How can an antibody grip a largely helical surface where charged arginines lie among tyrosines, threonines and greasy side chains? Each polar group it buries gives up water and needs a partner in return. That is the problem at this site on a ferric uptake regulator family protein from Priestia koreensis.

Target sequence: MLKTKYLTYLKEKGCNCTPQRTMILSYLNDYGDTFISLRTMMKNIKKQNPHITYRTVQRNIYLFVEIGLLTTMIINGQEGFRLNL

Starting antibody Fv: VH: DVQLQESGPSLVKPSQTLSLTCSVTGDSITNQYWSWIRKFPGNRLEYMGYVKDDGSAIYNPSLKSRISITRDTSKNQYYLDLNSVTTEDTATYYCANEDQDYWGQGTLVTVSA VL: DIVLTQSPATLSVTPGNSVSLSCRASQSITIVLHWYQQKSHESPRLLIKFADERASGIPSRFSGSGSGTDFTLSINSVETEDFGMYFCQQSRRFPETFGGGTKLEIK

A model of the two together, with the target as the first chain:
Amino acid sequence: MLKTKYLTYLKEKGCNCTPQRTMILSYLNDYGDTFISLRTMMKNIKKQNPHITYRTVQRNIYLFVEIGLLTTMIINGQEGFRLNL
Amino acid sequence: DVQLQESGPSLVKPSQTLSLTCSVTGDSITNQYWSWIRKFPGNRLEYMGYVKDDGSAIYNPSLKSRISITRDTSKNQYYLDLNSVTTEDTATYYCANEDQDYWGQGTLVTVSA
Amino acid sequence: DIVLTQSPATLSVTPGNSVSLSCRASQSITIVLHWYQQKSHESPRLLIKFADERASGIPSRFSGSGSGTDFTLSINSVETEDFGMYFCQQSRRFPETFGGGTKLEIK
């Protein structure tokens, strides 16, 4: 279940809470403190939601990093992402 | 499977507006973002811009004062308008979906007096 | 804008041999680099997405590698159908940009 604090943060930054954004955040919320690579995220999200595009996932992930909702770390040469709150 | 088809004039005079249509079948244009990309003589590709699922558009800054990308959801089509063209706008114009795994066949537009 | 520099501009190869094509970014794009093939009179065809993931239906002789600024497309045992232009593209930062291309031609 996606915590309301993340949706509130998104709204405070002037971003709409679209279904795509809510879905991406819910996926990340289930992983807690674990960093997830962009590639793993895209694979799993697309499996559950086959109509979402990779570019949509990518755009929202990098937006979330820019506004401070996600943090990043390099893991095995790949960028990993985690909720920052 | 998504299919895209460009249509429009093959010859445009300098200072006029280049107008192209992309017809999309196999998906609703409201389900993703849709792009225009052009290829100049000499194999240089340029990403021109895209229209979002809500109908708003984002443009390459190099073209922002001249370009408009719009759509008509009832026809499942989206459009390119490029104003004030010069011979340097001669290129093959492609429409493509957001992930660029589906492209139209491309249409050569020549800008000549 | 992020500049992608492809090398070599032209690569001549005998079918059956293997080749590598280079794409270098002017700043880090992490893994957000895609490869396209374009044959004469055809539209671009997506080969590799996100540096190393083959697009649907792409033969296993195509592979990609790299991260940051240096990227490689490898073609093992080039077939006659592989000749044409190859472009890299980044989508890490708008506007998306393409490399200048590498022409793969028969030796």

All structures and binding outcomes here are computed, not measured. Numbering runs sequentially along each chain. Antibody residues are marked VH or VL, and unmarked residues are the target's. Each candidate is compared with the parent, the best design so far.

VH Asp99 rests against Thr53 and Tyr54 and hydrogen-bonds to the backbone of Tyr54 and Arg55, while VL Val32 touches Tyr62. If VH D99N and VL V32T were the only changes, would binding stay the same?

Prediction: No, it would decrease. VH Asn99 loses the Tyr54 backbone bond, and VL Thr32 only grazes the target. A carboxylate may suit these backbone groups better than an amide, though either mutation could be responsible.

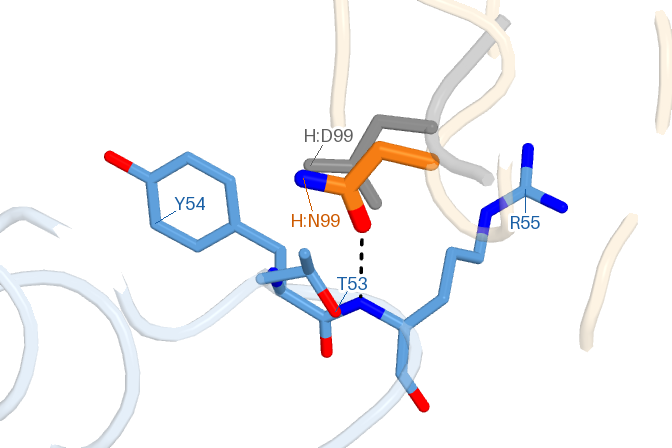
VH D99N beside Thr53, Tyr54 and Arg55, with the old side chain gray, the new one orange and target residues blue. Only one of the repeated predictions is pictured each time, with dashes for its possible hydrogen bonds; a bond that most other predictions lack is treated as absent in the text.

VH Asp53 scarcely reaches Gln20. Does the antibody bind better with VH D53E?

Prediction: Yes, better. VH Glu53 hydrogen-bonds to Gln20, probably thanks to its extra methylene. Elsewhere, VL Ile31 meets Leu38 and VL Ser91 loses its bonds to Gln58. This candidate becomes the parent.

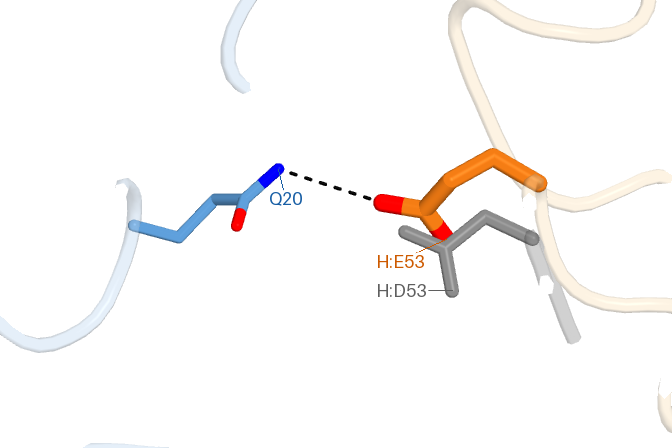
VH D53E beside Gln20.

VH Glu98 hydrogen-bonds to Thr53 and Thr56 and forms a salt bridge with Arg59. Both it and VL Ser91 touch Arg55. Do VH E98S and VL S91Q improve binding?

Prediction: No, binding falls sharply. The complex cannot be modelled reliably. Serine lacks the acid's charge and reach, and glutamine may crowd Arg55.

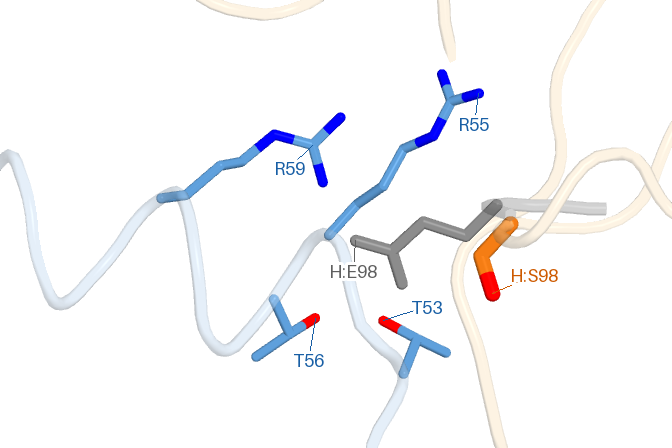
VH E98S overlaid on the parent's pose, with Thr53, Arg55, Thr56 and Arg59.

VH Tyr33 lies against Arg59, and VH Asp99 holds the backbone of Tyr54 and Arg55. With VH Y33I and VH D99Y, would binding be unchanged?

Prediction: No, it would drop greatly. No dependable structure emerges. Losing both an aromatic face beside arginine and a compact hydrogen-bond acceptor is a plausible cause.

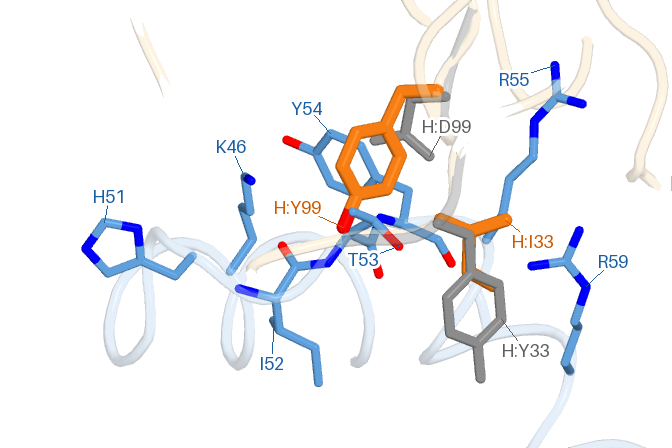
VH D99Y and Y33I overlaid on the parent's pose, near Thr53, Tyr54, Arg55 and Arg59.

VL Glu96 forms salt bridges with Arg55 and Arg59. Is binding stronger with VL E96Y?

Prediction: No, far weaker. The binding arrangement becomes uncertain. This mutation stands alone, suggesting that a bulky neutral ring cannot replace the acid between these arginines.

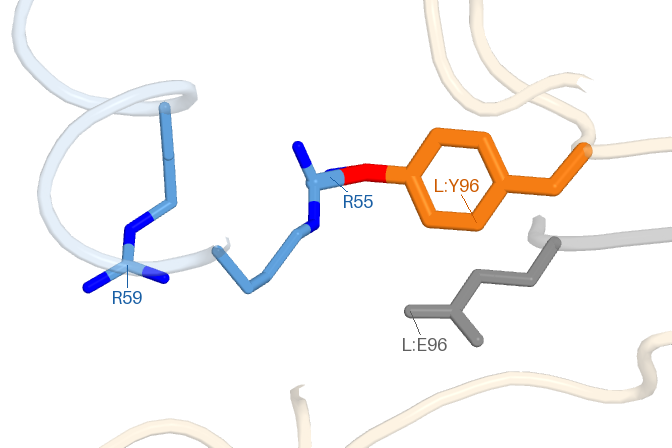
VL E96Y beside Arg55 and Arg59.

VH Tyr33 touches Arg59, and VL Ile31 leans on Leu38 and Arg39. Do VH Y33W and VL I31T help?

Prediction: No, binding is much worse. VH Trp33 contacts Thr56 and Arg59, but VL Thr31 has no lasting contact, and VH Lys52 approaches the like-charged Arg21. The larger ring may displace the antibody while threonine gives up hydrophobic contact.

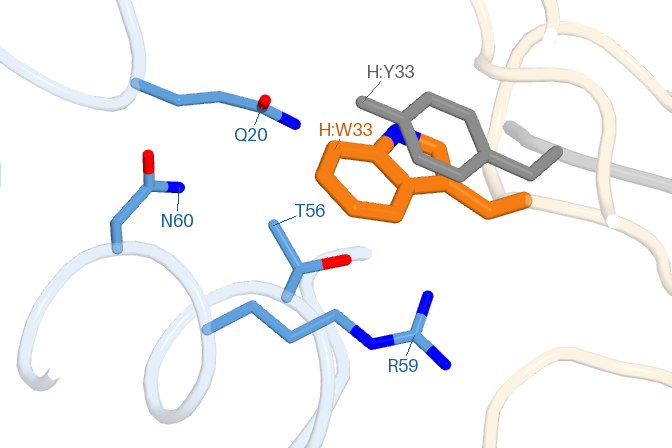
VH Y33W with Gln20, Thr56, Arg59 and Asn60.

VH Glu98 engages Thr53, Arg55, Thr56 and Arg59, while VH Gln100 only brushes Arg55. Would VH E98D and VH Q100E leave binding as it is?

Prediction: No, it would increase. VH Asp98 keeps the threonine bonds and the Arg59 salt bridge, VH Glu100 pairs with Arg55, and VL Ser91 regains Gln58. The added charge is a likely contributor, although neither mutation is tried alone. Both enter the parent.

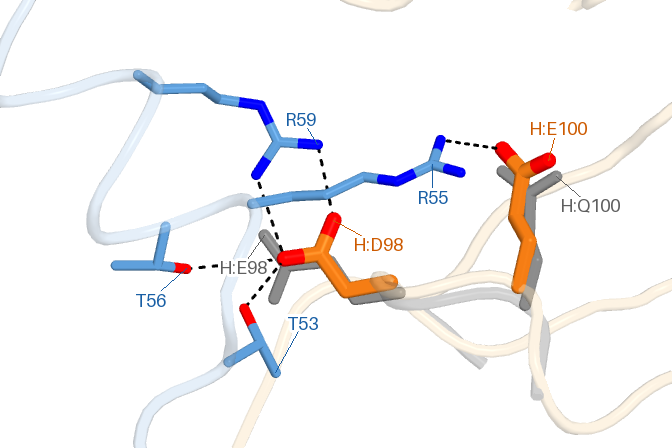
VH E98D and Q100E with Thr53, Arg55, Thr56 and Arg59.

VH Asp98 links Thr53, Thr56 and Arg59, and VL Val32 touches Gln58 and Tyr62. Does the antibody bind better with VH D98S and VL V32I?

Prediction: No, far worse. Both new side chains make only glancing contact, and VL Ile31 leaves Leu38 and Arg39. Removing the acid probably loosens the centre of the interface, and isoleucine may add a poor fit.

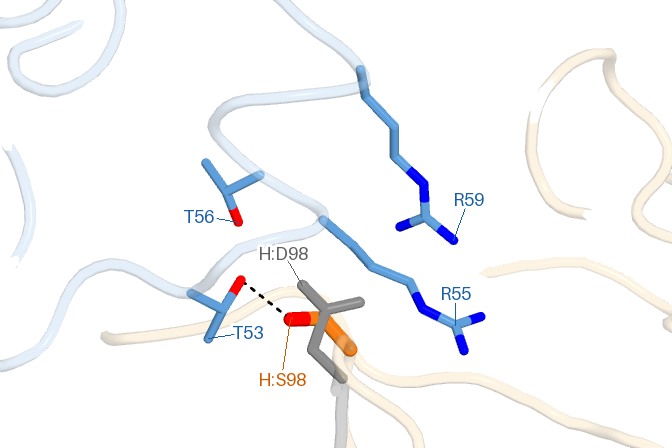
VH D98S with Thr53, Arg55, Thr56 and Arg59.

VL His34 and VL Ser91 both touch Arg55, and the serine hydrogen-bonds to Gln58. Do VL H34L and VL S91Q raise binding?

Prediction: No, it goes down. VL Leu34 skims Tyr54, and VL Gln91 bonds to Tyr54 and Arg55 instead of Gln58. The antibody shifts, losing the bonds from VH Glu53 to Gln20 and VH Asp98 to Thr53. The new bonds apparently do not repay that displacement.

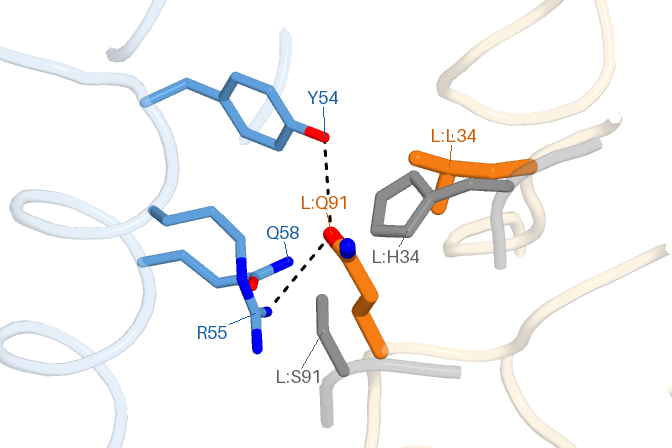
VL S91Q and H34L with Tyr54, Arg55 and Gln58.

VL Thr30 touches and hydrogen-bonds to Tyr62, and VL Asp52 forms a salt bridge with Arg39. Given VL T30S and VL D52E, would binding stay level?

Prediction: No, it would rise. VL Ser30 bonds to both Tyr62 and Glu79, perhaps because its hydroxyl turns more freely. VL Glu52 keeps the salt bridge and also lies along Arg39. Either may help, and both are carried forward.

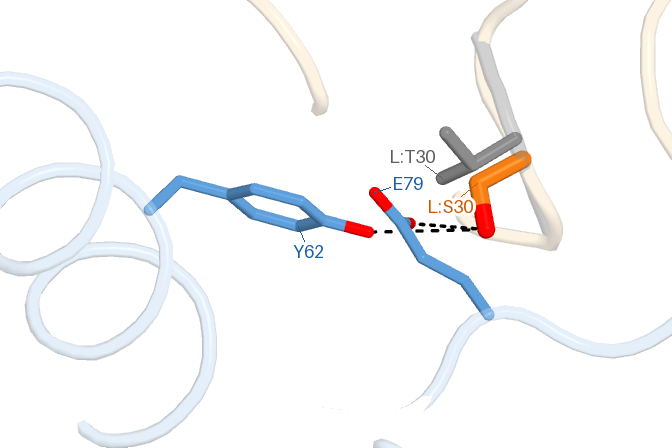
VL T30S beside Tyr62 and Glu79.

VH Asp98 sits among Thr53, Thr56 and Arg59. Is binding better with VH D98W?

Prediction: No, much worse. The modelling yields no trustworthy complex. Tryptophan is probably too large for this polar spot, and it cannot form the salt bridge.

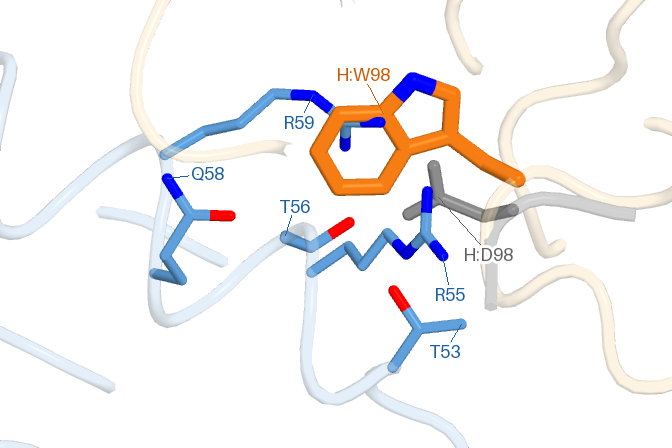
VH D98W overlaid on the parent's pose, with Thr53, Arg55, Thr56, Gln58 and Arg59.

VH Asp98 bonds to Thr53, Thr56 and Arg59, and VH Asp99 to the backbone of Tyr54 and Arg55. Do VH D98E and VH D99E strengthen binding?

Prediction: No, it weakens greatly. The Arg59 bridge and backbone bonds survive, but VH Glu98 and VH Gln32 lose Thr53, and VL Ser30 loses Tyr62. Charge is unchanged, so length is the likely problem. Earlier parents accommodate VH Glu98, which casts suspicion on VH Glu99 or the combination.

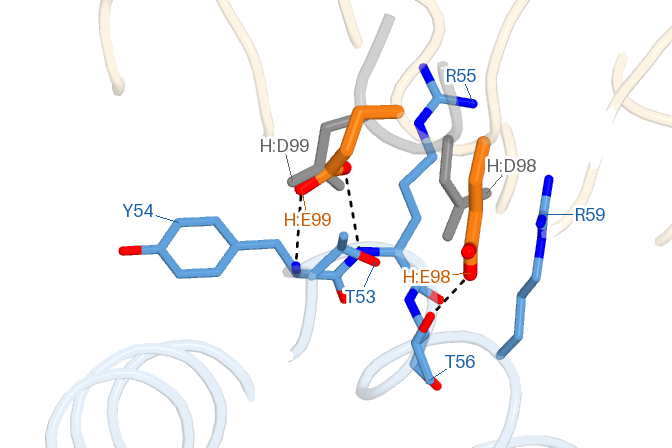
VH D98E and D99E with Thr53, Tyr54, Arg55, Thr56 and Arg59.

VL Glu52 lies along Arg39 and pairs with its charge, while VL Ser91 touches Arg55 and bonds to Gln58. Would binding be the same with VL E52D and VL S91T?

Prediction: No, it would decrease. VL Thr91 reproduces the serine's contacts, while VL Asp52 retains only the salt bridge. VL Ser30 loses Tyr62 and VL Phe50 loses Gln58. The shorter acid or the extra methyl may disturb the fit.

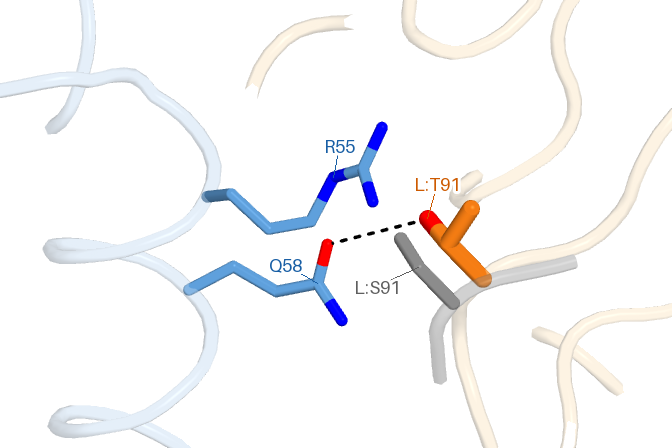
VL S91T beside Arg55 and Gln58.

VL Ile31 rests on Leu38 and Arg39, and VL Arg92 on Tyr62. Does the antibody bind better with VL I31P and VL R92W?

Prediction: No, far worse. Its placement is too uncertain to reveal contacts. Proline could distort its loop, or tryptophan could crowd Tyr62.

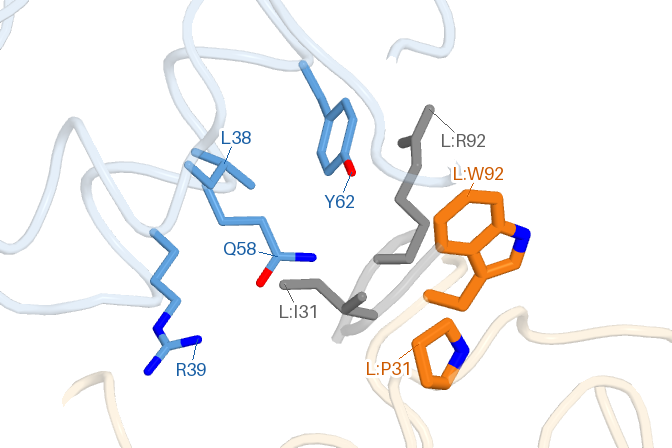
VL R92W and I31P with Leu38, Arg39, Gln58 and Tyr62.

VH Asp98 pairs with Arg59, and VH Glu100 with Arg55. Do VH D98S and VH E100Y improve binding?

Prediction: No, it falls steeply. VH Ser98 hydrogen-bonds to Arg59 and VH Tyr100 lies against Arg55, but both salt bridges vanish, as do outlying bonds to Gln20, Tyr62 and Glu79. Neutral contacts seem a poor substitute for charge here.

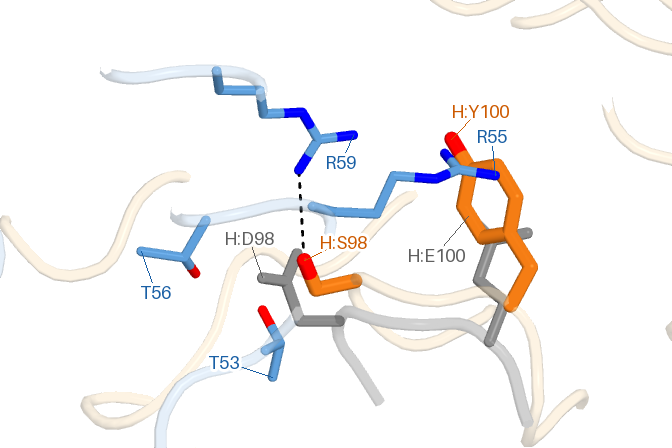
VH D98S and E100Y with Thr53, Arg55, Thr56 and Arg59.

VH Asp98 holds Thr53, Thr56 and Arg59, while VL Ser30 bonds to Tyr62 and Glu79. If VH D98S and VL S30T were the only differences, would binding hold steady?

Prediction: No, it would decrease. Of their former partners, VH Ser98 keeps only Thr53 and VL Thr30 only Tyr62. The milder loss than with other VH Ser98 candidates suggests that the accompanying mutations matter too.

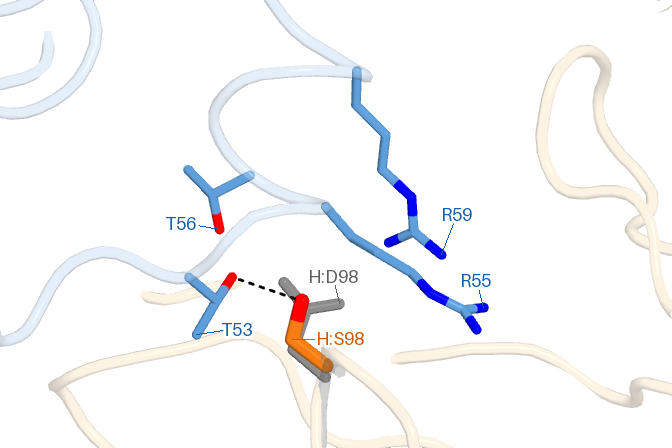
VH D98S with Thr53, Arg55, Thr56 and Arg59.

VH Asp99 grips the backbone of Tyr54 and Arg55, and VL Ile31 touches Leu38 and Arg39. Do VH D99P and VL I31T increase binding?

Prediction: No, it is much weaker. No reliable arrangement is found. Proline's side chain cannot accept those hydrogen bonds, and threonine offers Leu38 less hydrophobic surface.

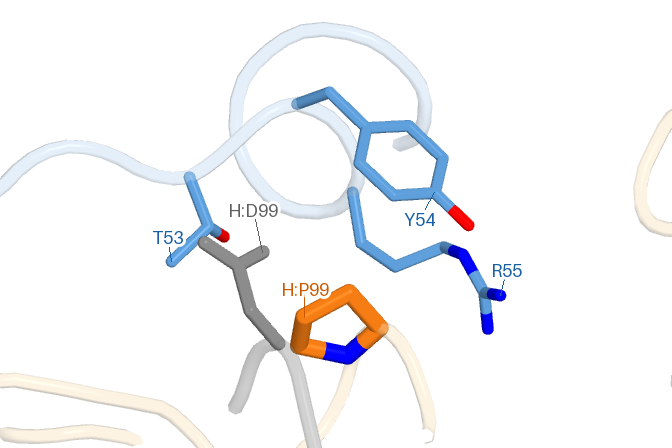
VH D99P beside Thr53, Tyr54 and Arg55.

The best design carries VH D53E, E98D and Q100E with VL T30S and D52E. Its interface is modelled with confidence, and it is predicted to bind far better than the starting antibody.

Final sequence: VH: DVQLQESGPSLVKPSQTLSLTCSVTGDSITNQYWSWIRKFPGNRLEYMGYVKEDGSAIYNPSLKSRISITRDTSKNQYYLDLNSVTTEDTATYYCANDDEDYWGQGTLVTVSA VL: DIVLTQSPATLSVTPGNSVSLSCRASQSISIVLHWYQQKSHESPRLLIKFAEERASGIPSRFSGSGSGTDFTLSINSVETEDFGMYFCQQSRRFPETFGGGTKLEIK

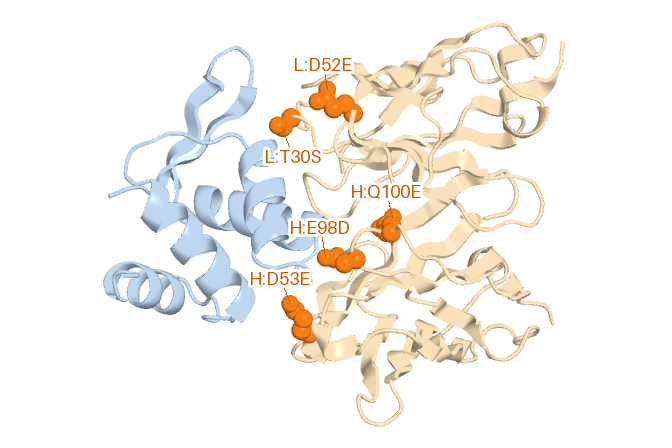
The whole final complex, with the target pale blue, the antibody pale orange and side chains that differ from the start as orange spheres.

So what does this target want? The predictions favor acids around Arg55 and Arg59, supplied by VH Asp98, VH Glu100 and VL Glu96, with VH Asp99 holding the backbone of Tyr54 and Arg55. Length appears to matter: aspartates fit the centre at VH 98 and 99, while glutamates reach Gln20 from VH 53 and Arg39 from VL 52.

Around these, the favored design has small hydroxyls at VL 30 and 91 for Tyr62, Glu79 and Gln58, hydrophobic VL Ile31 against Leu38, and VH Tyr33 against Arg59. The predictions discourage neutralizing the central acids, replacing them with bulky rings, or putting proline in the contact loops. Most mutations come in pairs, so the clearest single-position evidence is for glutamate at VH 53 and against tryptophan at VH 98 and tyrosine at VL 96.